# Editing a nanobody against a HigA family antidote protein

The target is an addiction module antidote protein of the HigA family, from Verrucomicrobiota.

Target sequence: MKTQSKSQTGAPDRLPNPHPGRILRKHFLEPLQMTQVQLHEATGIPTSRITELIKERRGITADTAIRLARVLGPHPQFWIGLQATYDLEEAMLSKGKEYDALKRYPMPAAVAA

Starting nanobody, numbered sequentially rather than by an antibody scheme: QVQLQESGGGLVQAGGSLRLSCAASGTISKFKFIGWYRQAPGKERELVAGIIFGIFPEYADSVKSRFTISRDNAKNTVYLQMNSLKPEDTAVYYCAARRFGSPRADYWGQGTQVTVSS

Predicted starting complex, target first:
């Protein structure tokens, strides 16, 4: 049995949880050779906010998502979705046991559907 | 619940090429991350290449330009084309995935051995 390198109790580092700022930097700005100043000029987002976003120190708000979508595509839900999945994973990583302890409230089947 | 099955490993001479495949039991477009890690004896498992959010390929610096990750959604399969192989690429290569909406569930394949002889 050579293919199993680790037990599940000794499982290693989590798989990547990329911040939306990484996506903006690595997969939009860099391939387009677009500077932060150019992005500011196109979207109206302050340069300091763009810097914080690409350094992964700030999240994407609805306003930012709409502005990025208008300029870079594809749609605001794409940018909001990147932020939502990032936040969900970070929360589960830090507080997963707390969330697992919450009990489902009893509901009649018709209401739960 | 997701099962990942690697194939395509083997022995190859330095400078040669191999193509690894990872077949998934679920719809591949629903993976937030799917990709390849490798682990050489005595070393930590390291990321080699991955597709994030279903569309963005990323690569470790040590394999950039030599390896290409791709996917075939119809076959639920991810490929790693490995060119210009070096003895340093010798490792067990693991397919790994995480679905959207399942942030604590990482899925791993059993691994496939790649051996590059000098």
């Amino acid at each position: 049995m050579k293919t199993q390198s680790k037990s599940q109790t000794g499982a290693p580092d989590r798989l990547p949880n990329p911040h939306p700022g990484r996506i903006l930097r690595k997969h939009f700005l860099e391939p387009l050779q677009m500077t932060q100043v150019q992005l500011h000029e196109a979207t109206g987002i302050p340069t300091s906010r763009i810097t914080e976003l690409i350094k992964e120190r700030r999240g994407i708000t609805a306003d930012t998502a709409i502005r990025l979508a208008r300029v870079l595509g594809p749609h605001p839900q794409f940018w909001i979705g990147l932020q939502a999945t990032y936040d969900l994973e970070e929360a589960m990583l830090s507080k997963g046991k707390e969330y697992d302890a919450l009990k489902r409230y009893p509901m009649p089947a018709a209401v739960a559907a | 619940q997701v099962q990942l099955q690697e194939s395509g490993g083997g022995l190859v001479q330095a400078g040669g090429s191999l193509r690894l495949s990872c077949a998934a039991s679920g719809t591949i477009s629903k993976f937030k991350f799917i990709g390849w890690y490798r682990q050489a004896p005595g070393k930590e498992r390291e990321l080699v290449a991955g597709i994030i959010f279903g569309i963005f390929p990323e690569y470790a610096d040590s394999v950039k330009s030599r390896f290409t990750i791709s996917r075939d959604n119809a076959k639920n399969t991810v490929y790693l084309q490995m060119n210009s192989l070096k003895p340093e690429d010798t490792a067990v290569y693991y397919c790994a995935a995480r679905r959207f909406g399942s942030p604590r569930a990482d899925y791993w394949g059993q691994g496939t051995q790649v051996t590059v002889s000098s």

All structures and binding outcomes described here come from computation, and none has been measured.

## CDR2 and CDR3 against the target's helices

Trial 1 makes the double edit F56Y/R98Q in the starting nanobody, our first reference, and computed binding goes down sharply. In the reference, F56 of CDR2 lies against the target's I23, H27, F28 and F78, a largely nonpolar patch, while R98 of CDR3 touches target L15 and forms a salt bridge with target E89. The variant cannot be placed reliably on the target, so there are no new contacts to inspect. Tyrosine may push a hydroxyl into greasy surroundings, and glutamine lacks the charge for the salt bridge, but we cannot divide the blame between them.

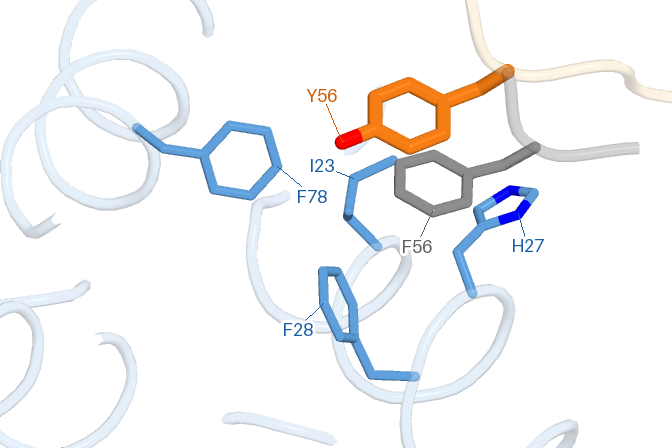
The binder's F56Y edit, with the old side chain in gray, the new one in orange and target residues I23, H27, F28 and F78 in blue. In every panel, a dashed line is a polar contact in that particular model; the text counts only contacts that most of the models share.

Trial 2 brings I52L/I55R into CDR2, and the design is more likely to bind, by the model. The binder's I52 touches target P18 and I23, whereas leucine keeps only P18. Binder I55 has no stable partner, and the arginine replacing it just grazes target F78. These contacts do not explain the gain, and neither edit is tested alone. Both are carried forward in the new reference.

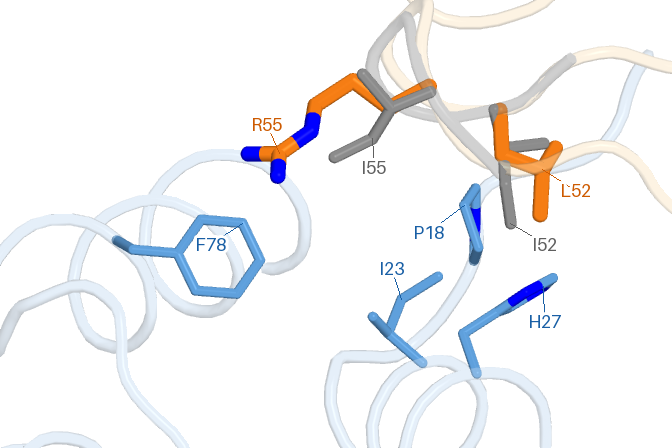
Binder edits I52L/I55R with target P18, I23, H27 and F78.

With E58V in trial 3, computed binding drops steeply. This CDR2 glutamate rests against target R22 and H27, making a salt bridge to the arginine and a hydrogen bond to the histidine. Valine can do neither; it only brushes H27, and the nanobody shifts on the target. The likely reading is that these polar bonds help hold CDR2 in register, and E58 stays.

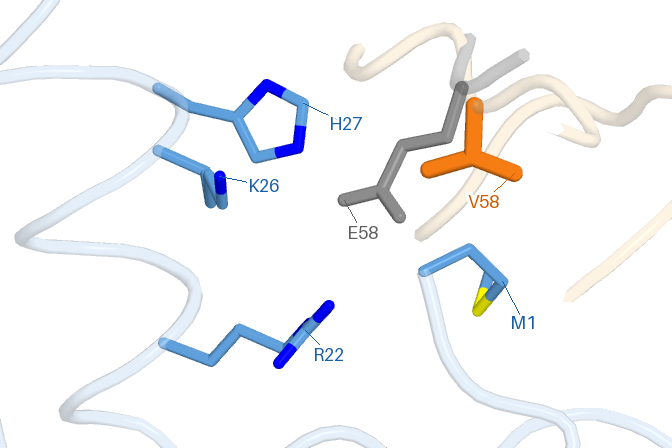
The binder's E58V edit beside target R22, K26 and H27.

Trial 4 introduces F100L in CDR3, and computed binding goes up. Leucine leans on target T85 just as phenylalanine does, so the local partner is unchanged. The nanobody settles differently, however: in its framework, Q39 gains a hydrogen bond to the backbone of target T9 and E44 a salt bridge to target K6, while its R98 comes away from target L15. Perhaps the smaller side chain permits a better seating against the target's N-terminal stretch. The reference now carries I52L/I55R/F100L.

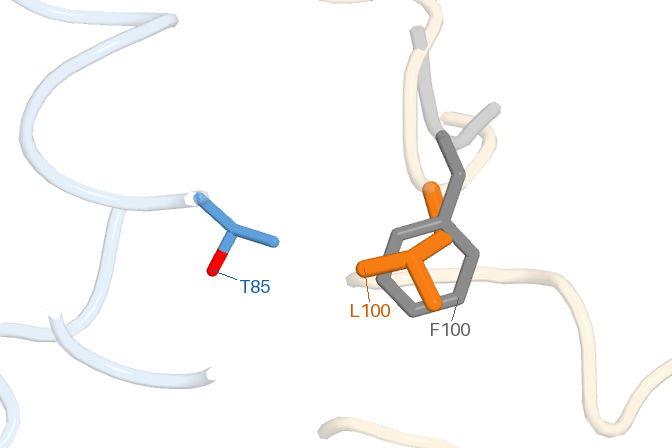
Binder edit F100L next to target T85.

Trial 5 combines F56D/R98K, giving a design far less likely to bind, by the model. No trustworthy arrangement of the complex emerges. Lysine preserves the charge that binder R98 offers target E89, whereas aspartate replaces the ring lying on target I23, H27, F28 and F78 with a small carboxylate that is costly to bury. Chemistry makes F56D the stronger suspect, though this trial cannot separate the edits. Neither is kept from this pair.

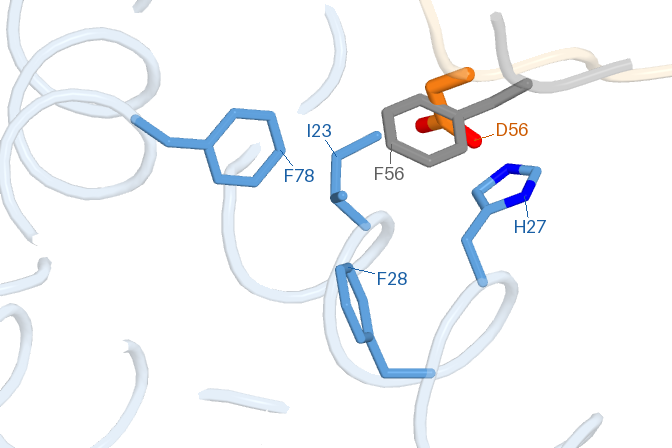
The binder's F56D edit among target I23, H27, F28 and F78.

## Around the target's loop from L15 to P18

In trial 6, F33H in CDR1 sends computed binding down. The binder's phenylalanine covers target L15 and P16, but histidine reaches only L15. Binder R98 picks up packing and a backbone hydrogen bond with that leucine, while the framework lets go of target K6, T9 and P12. Leucine and proline present hydrocarbon surfaces, which a smaller, more polar ring probably covers less well. The reference keeps F33.

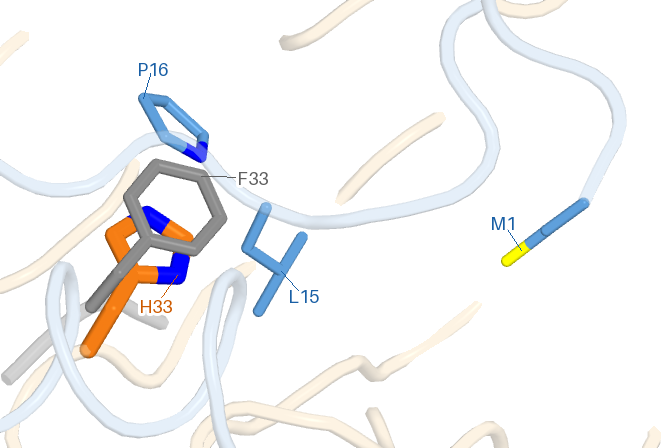
Binder edit F33H with target L15 and P16.

Trial 7 puts F53P into CDR2, and computed binding falls a long way. Binder F53 spans target P18 in the loop and I23 and L82 on the helices; proline retains only P18. The hydrogen bonds from binder K32 and Q39 to the target backbone at T85 and T9 also disappear. Losing the ring probably leaves a hydrophobic patch unfilled, and proline's restricted backbone may also distort CDR2. The edit is dropped.

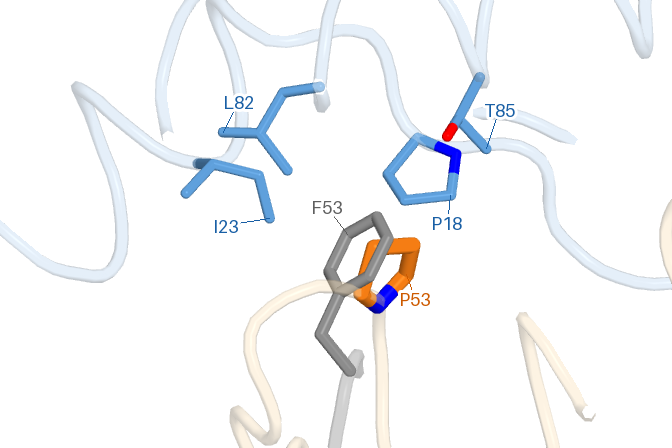
The binder's F53P edit near target P18, I23, L82 and T85.

F33G, in trial 8, leaves the nanobody much less likely to bind, by the model. With no side chain, the position loses target P16 and scarcely meets L15. The framework finds new contacts at target D13 and R14 but gives up others at K6, T9 and A11. Taken with trial 6, this suggests that nonpolar coverage matters here: phenylalanine gives the most, histidine less and glycine almost none. The reference is unchanged.

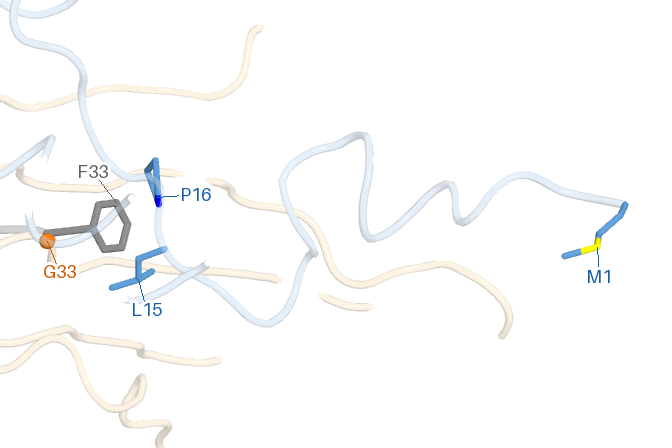
Binder edit F33G facing target L15 and P16.

Trial 9 makes D106F in CDR3, and computed binding goes down heavily. Both aspartate and phenylalanine lie against target L15, and one might expect a leucine to welcome the ring, so that contact does not account for the loss. Elsewhere, binder R98 regains target L15, but the hydrogen bonds to the target backbone at T85 and T9 are lost, as is binder R45's contact with target A11. The ring may disturb how its neighbours seat. D106 remains.

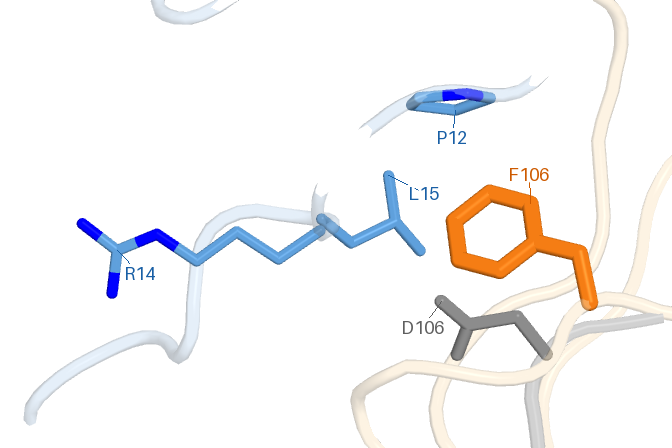
The binder's D106F edit alongside target P12, R14 and L15.

In trial 10, F53K makes the design less likely to bind, by the model. Lysine still reaches target P18 and L82 but misses I23. Binder K32 loses its hydrogen bonds to target N17 and T85 and its salt bridge to target E89, although binder R98 gains contact with target L15. Lysine's methylene chain may partly substitute for the ring, which would fit a milder penalty than proline's, while its charge may unsettle K32. The reference keeps F53.

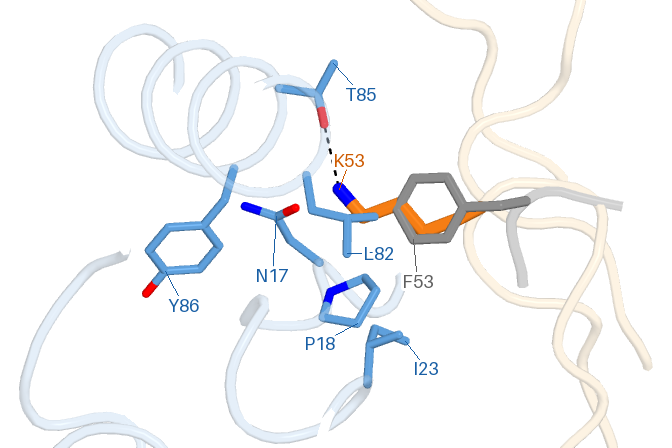
Binder edit F53K with target N17, P18, I23, L82, T85 and Y86.

## The charged side chains of CDR2 and CDR3

Trial 11 tries E58Y, and computed binding drops far below that of the reference. Tyrosine lies against target P16 and R22, but the glutamate's salt bridge to R22 and hydrogen bond to target H27 are gone. A new hydrogen bond from binder Y37 to the backbone of target R14 comes with losses at target T9, P12 and T85. Since small valine and large tyrosine both fare badly, packing seems a poor substitute for the carboxylate, and E58 is retained.

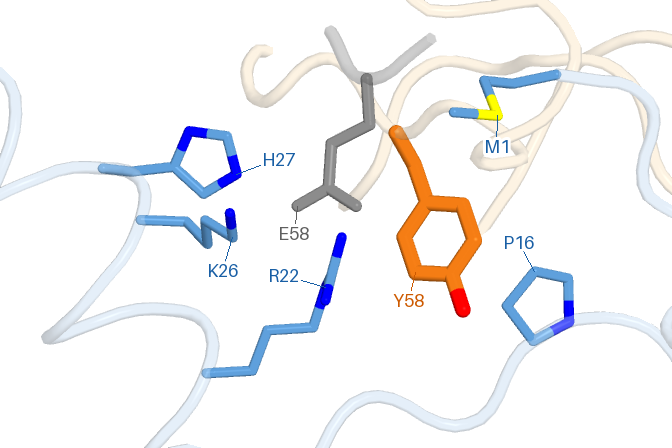
The binder's E58Y edit with target P16, R22, K26 and H27.

With D106W in trial 12, the nanobody is less likely to bind, by the model. Tryptophan leaves target L15 and only skims D13, and the whole binder moves. CDR3 gains a hydrogen bond from the G101 backbone to target E89 and a contact between P103 and target L93, while the framework's links to target K6 and T9 break. The penalty is smaller than for phenylalanine, so bulk alone cannot explain this position; the new seating may offer partial compensation. The edit is not kept.

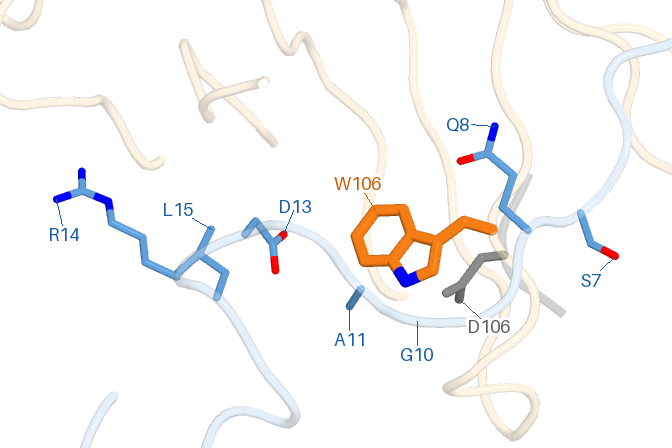
Binder edit D106W beside target residues including D13, R14 and L15.

Trial 13 makes R98K on its own, and computed binding rises. In the reference, the arginine's only contact is its salt bridge with target E89. Lysine keeps that bridge, packs against both E89 and target L15, and donates a hydrogen bond to the L15 backbone. Binder K32 and F53 also gain contacts with target T85, though the salt bridge to target K6 is lost. The slimmer cation apparently fits better between loop and helix, which also points to F56D as the damaging edit in trial 5. R98K joins I52L/I55R/F100L in the reference.

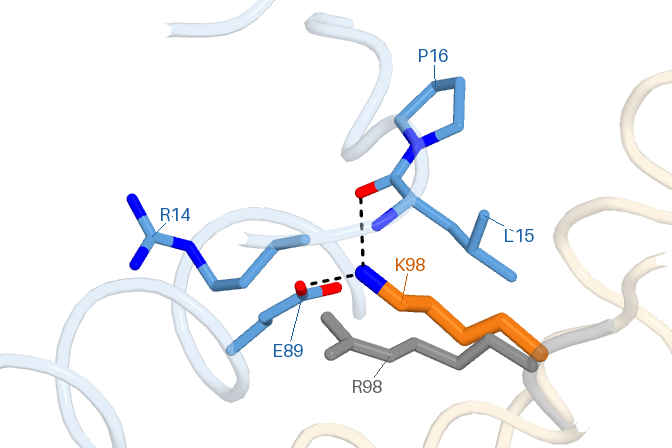
The binder's R98K edit with target R14, L15, P16 and E89.

## The helical surfaces around target H27 and T85

Trial 14 introduces F56L, and computed binding goes down. Leucine maintains contact with target I23 and H27 but no longer reaches F28 or F78. Being hydrophobic appears insufficient here, as the patch seems to call for a ring long enough to meet the target's own phenylalanines. The binder keeps F56.

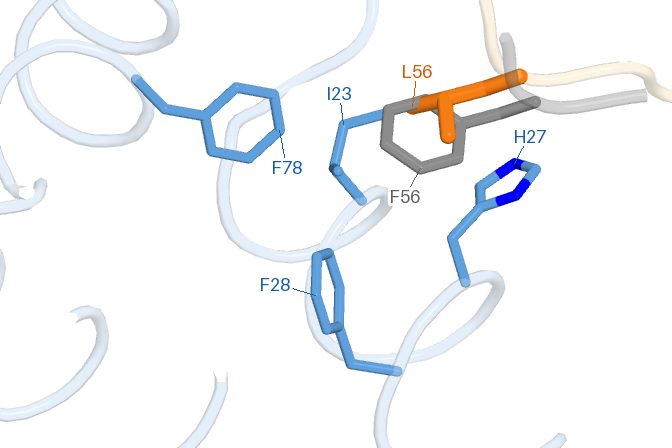
Binder edit F56L with target I23, H27, F28 and F78.

E58D, in trial 15, gives a design less likely to bind, by the model. Aspartate preserves the salt bridge with target R22 but, being a methylene shorter, loses the hydrogen bond to target H27 and the packing against both residues. The cost is lower than with valine or tyrosine, suggesting that charge supplies part of glutamate's value and reach supplies more. The reference stands.

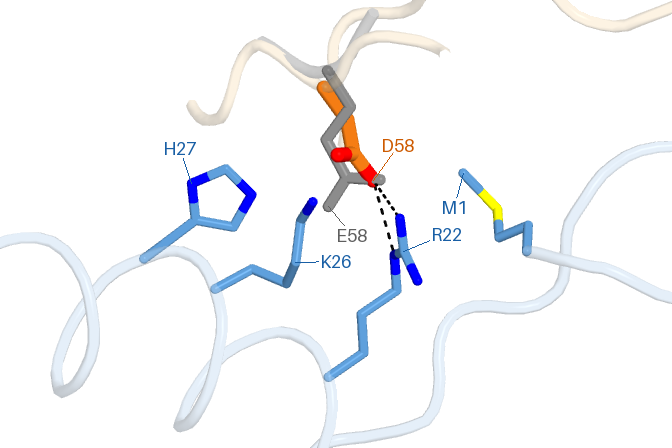
The binder's E58D edit near target R22, K26 and H27.

Trial 16 places G101F in CDR3, and computed binding is essentially unchanged. Glycine has no persistent contact with the target, and phenylalanine adds one with target T85. That threonine is already met by binder K32, F53 and L100, so another side chain may have little left to contribute. The edit is not carried forward.

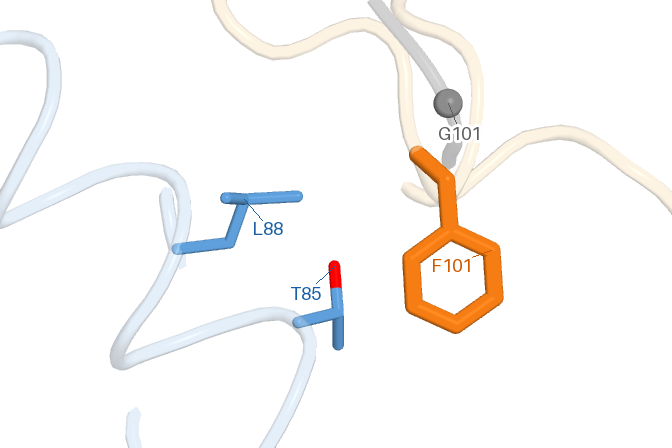
Binder edit G101F next to target T85 and L88.

## The interface as a whole

The best design is the one from trial 13, carrying I52L/I55R/R98K/F100L. It is far more likely to bind than the starting nanobody, by the model, and its interface is predicted with confidence.

Final sequence: QVQLQESGGGLVQAGGSLRLSCAASGTISKFKFIGWYRQAPGKERELVAGILFGRFPEYADSVKSRFTISRDNAKNTVYLQMNSLKPEDTAVYYCAAKRLGSPRADYWGQGTQVTVSS

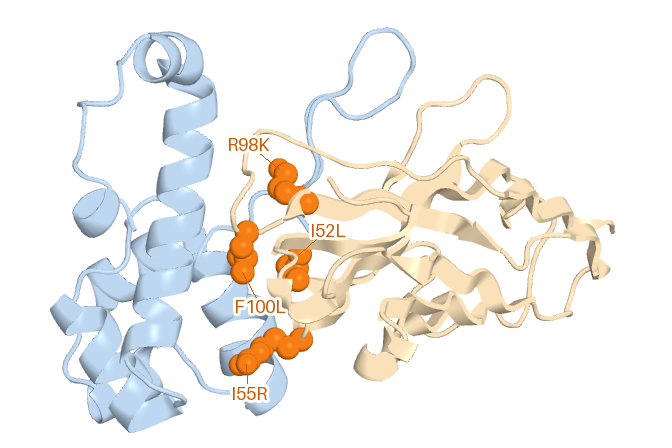
The whole final complex, with the target in pale blue, the binder in pale orange and the side chains that differ from the start as orange spheres.

The predictions favor phenylalanine on the target's nonpolar patches: binder F33 over target L15 and P16, binder F53 across target P18, I23 and L82, and binder F56 against target I23, H27, F28 and F78. Around these, they favor charges of the right length and shape, with binder E58 reaching both target R22 and H27, and binder K98 linking target E89 to the L15 backbone. Leucine is preferred to phenylalanine at binder position 100, while L52 and R55 are supported only as a pair. Binder K32 and the framework also contact the target, but no edit tests them directly.

The changes to avoid, on these predictions, are smaller or more polar replacements for the binder's F33, F53 and F56, a neutral or shortened side chain at its position 58, and a large aromatic in place of its D106. Added hydrophobic bulk brings no computed gain where it is tried; this target appears to reward side chains matched in reach and chemistry to the surface they face.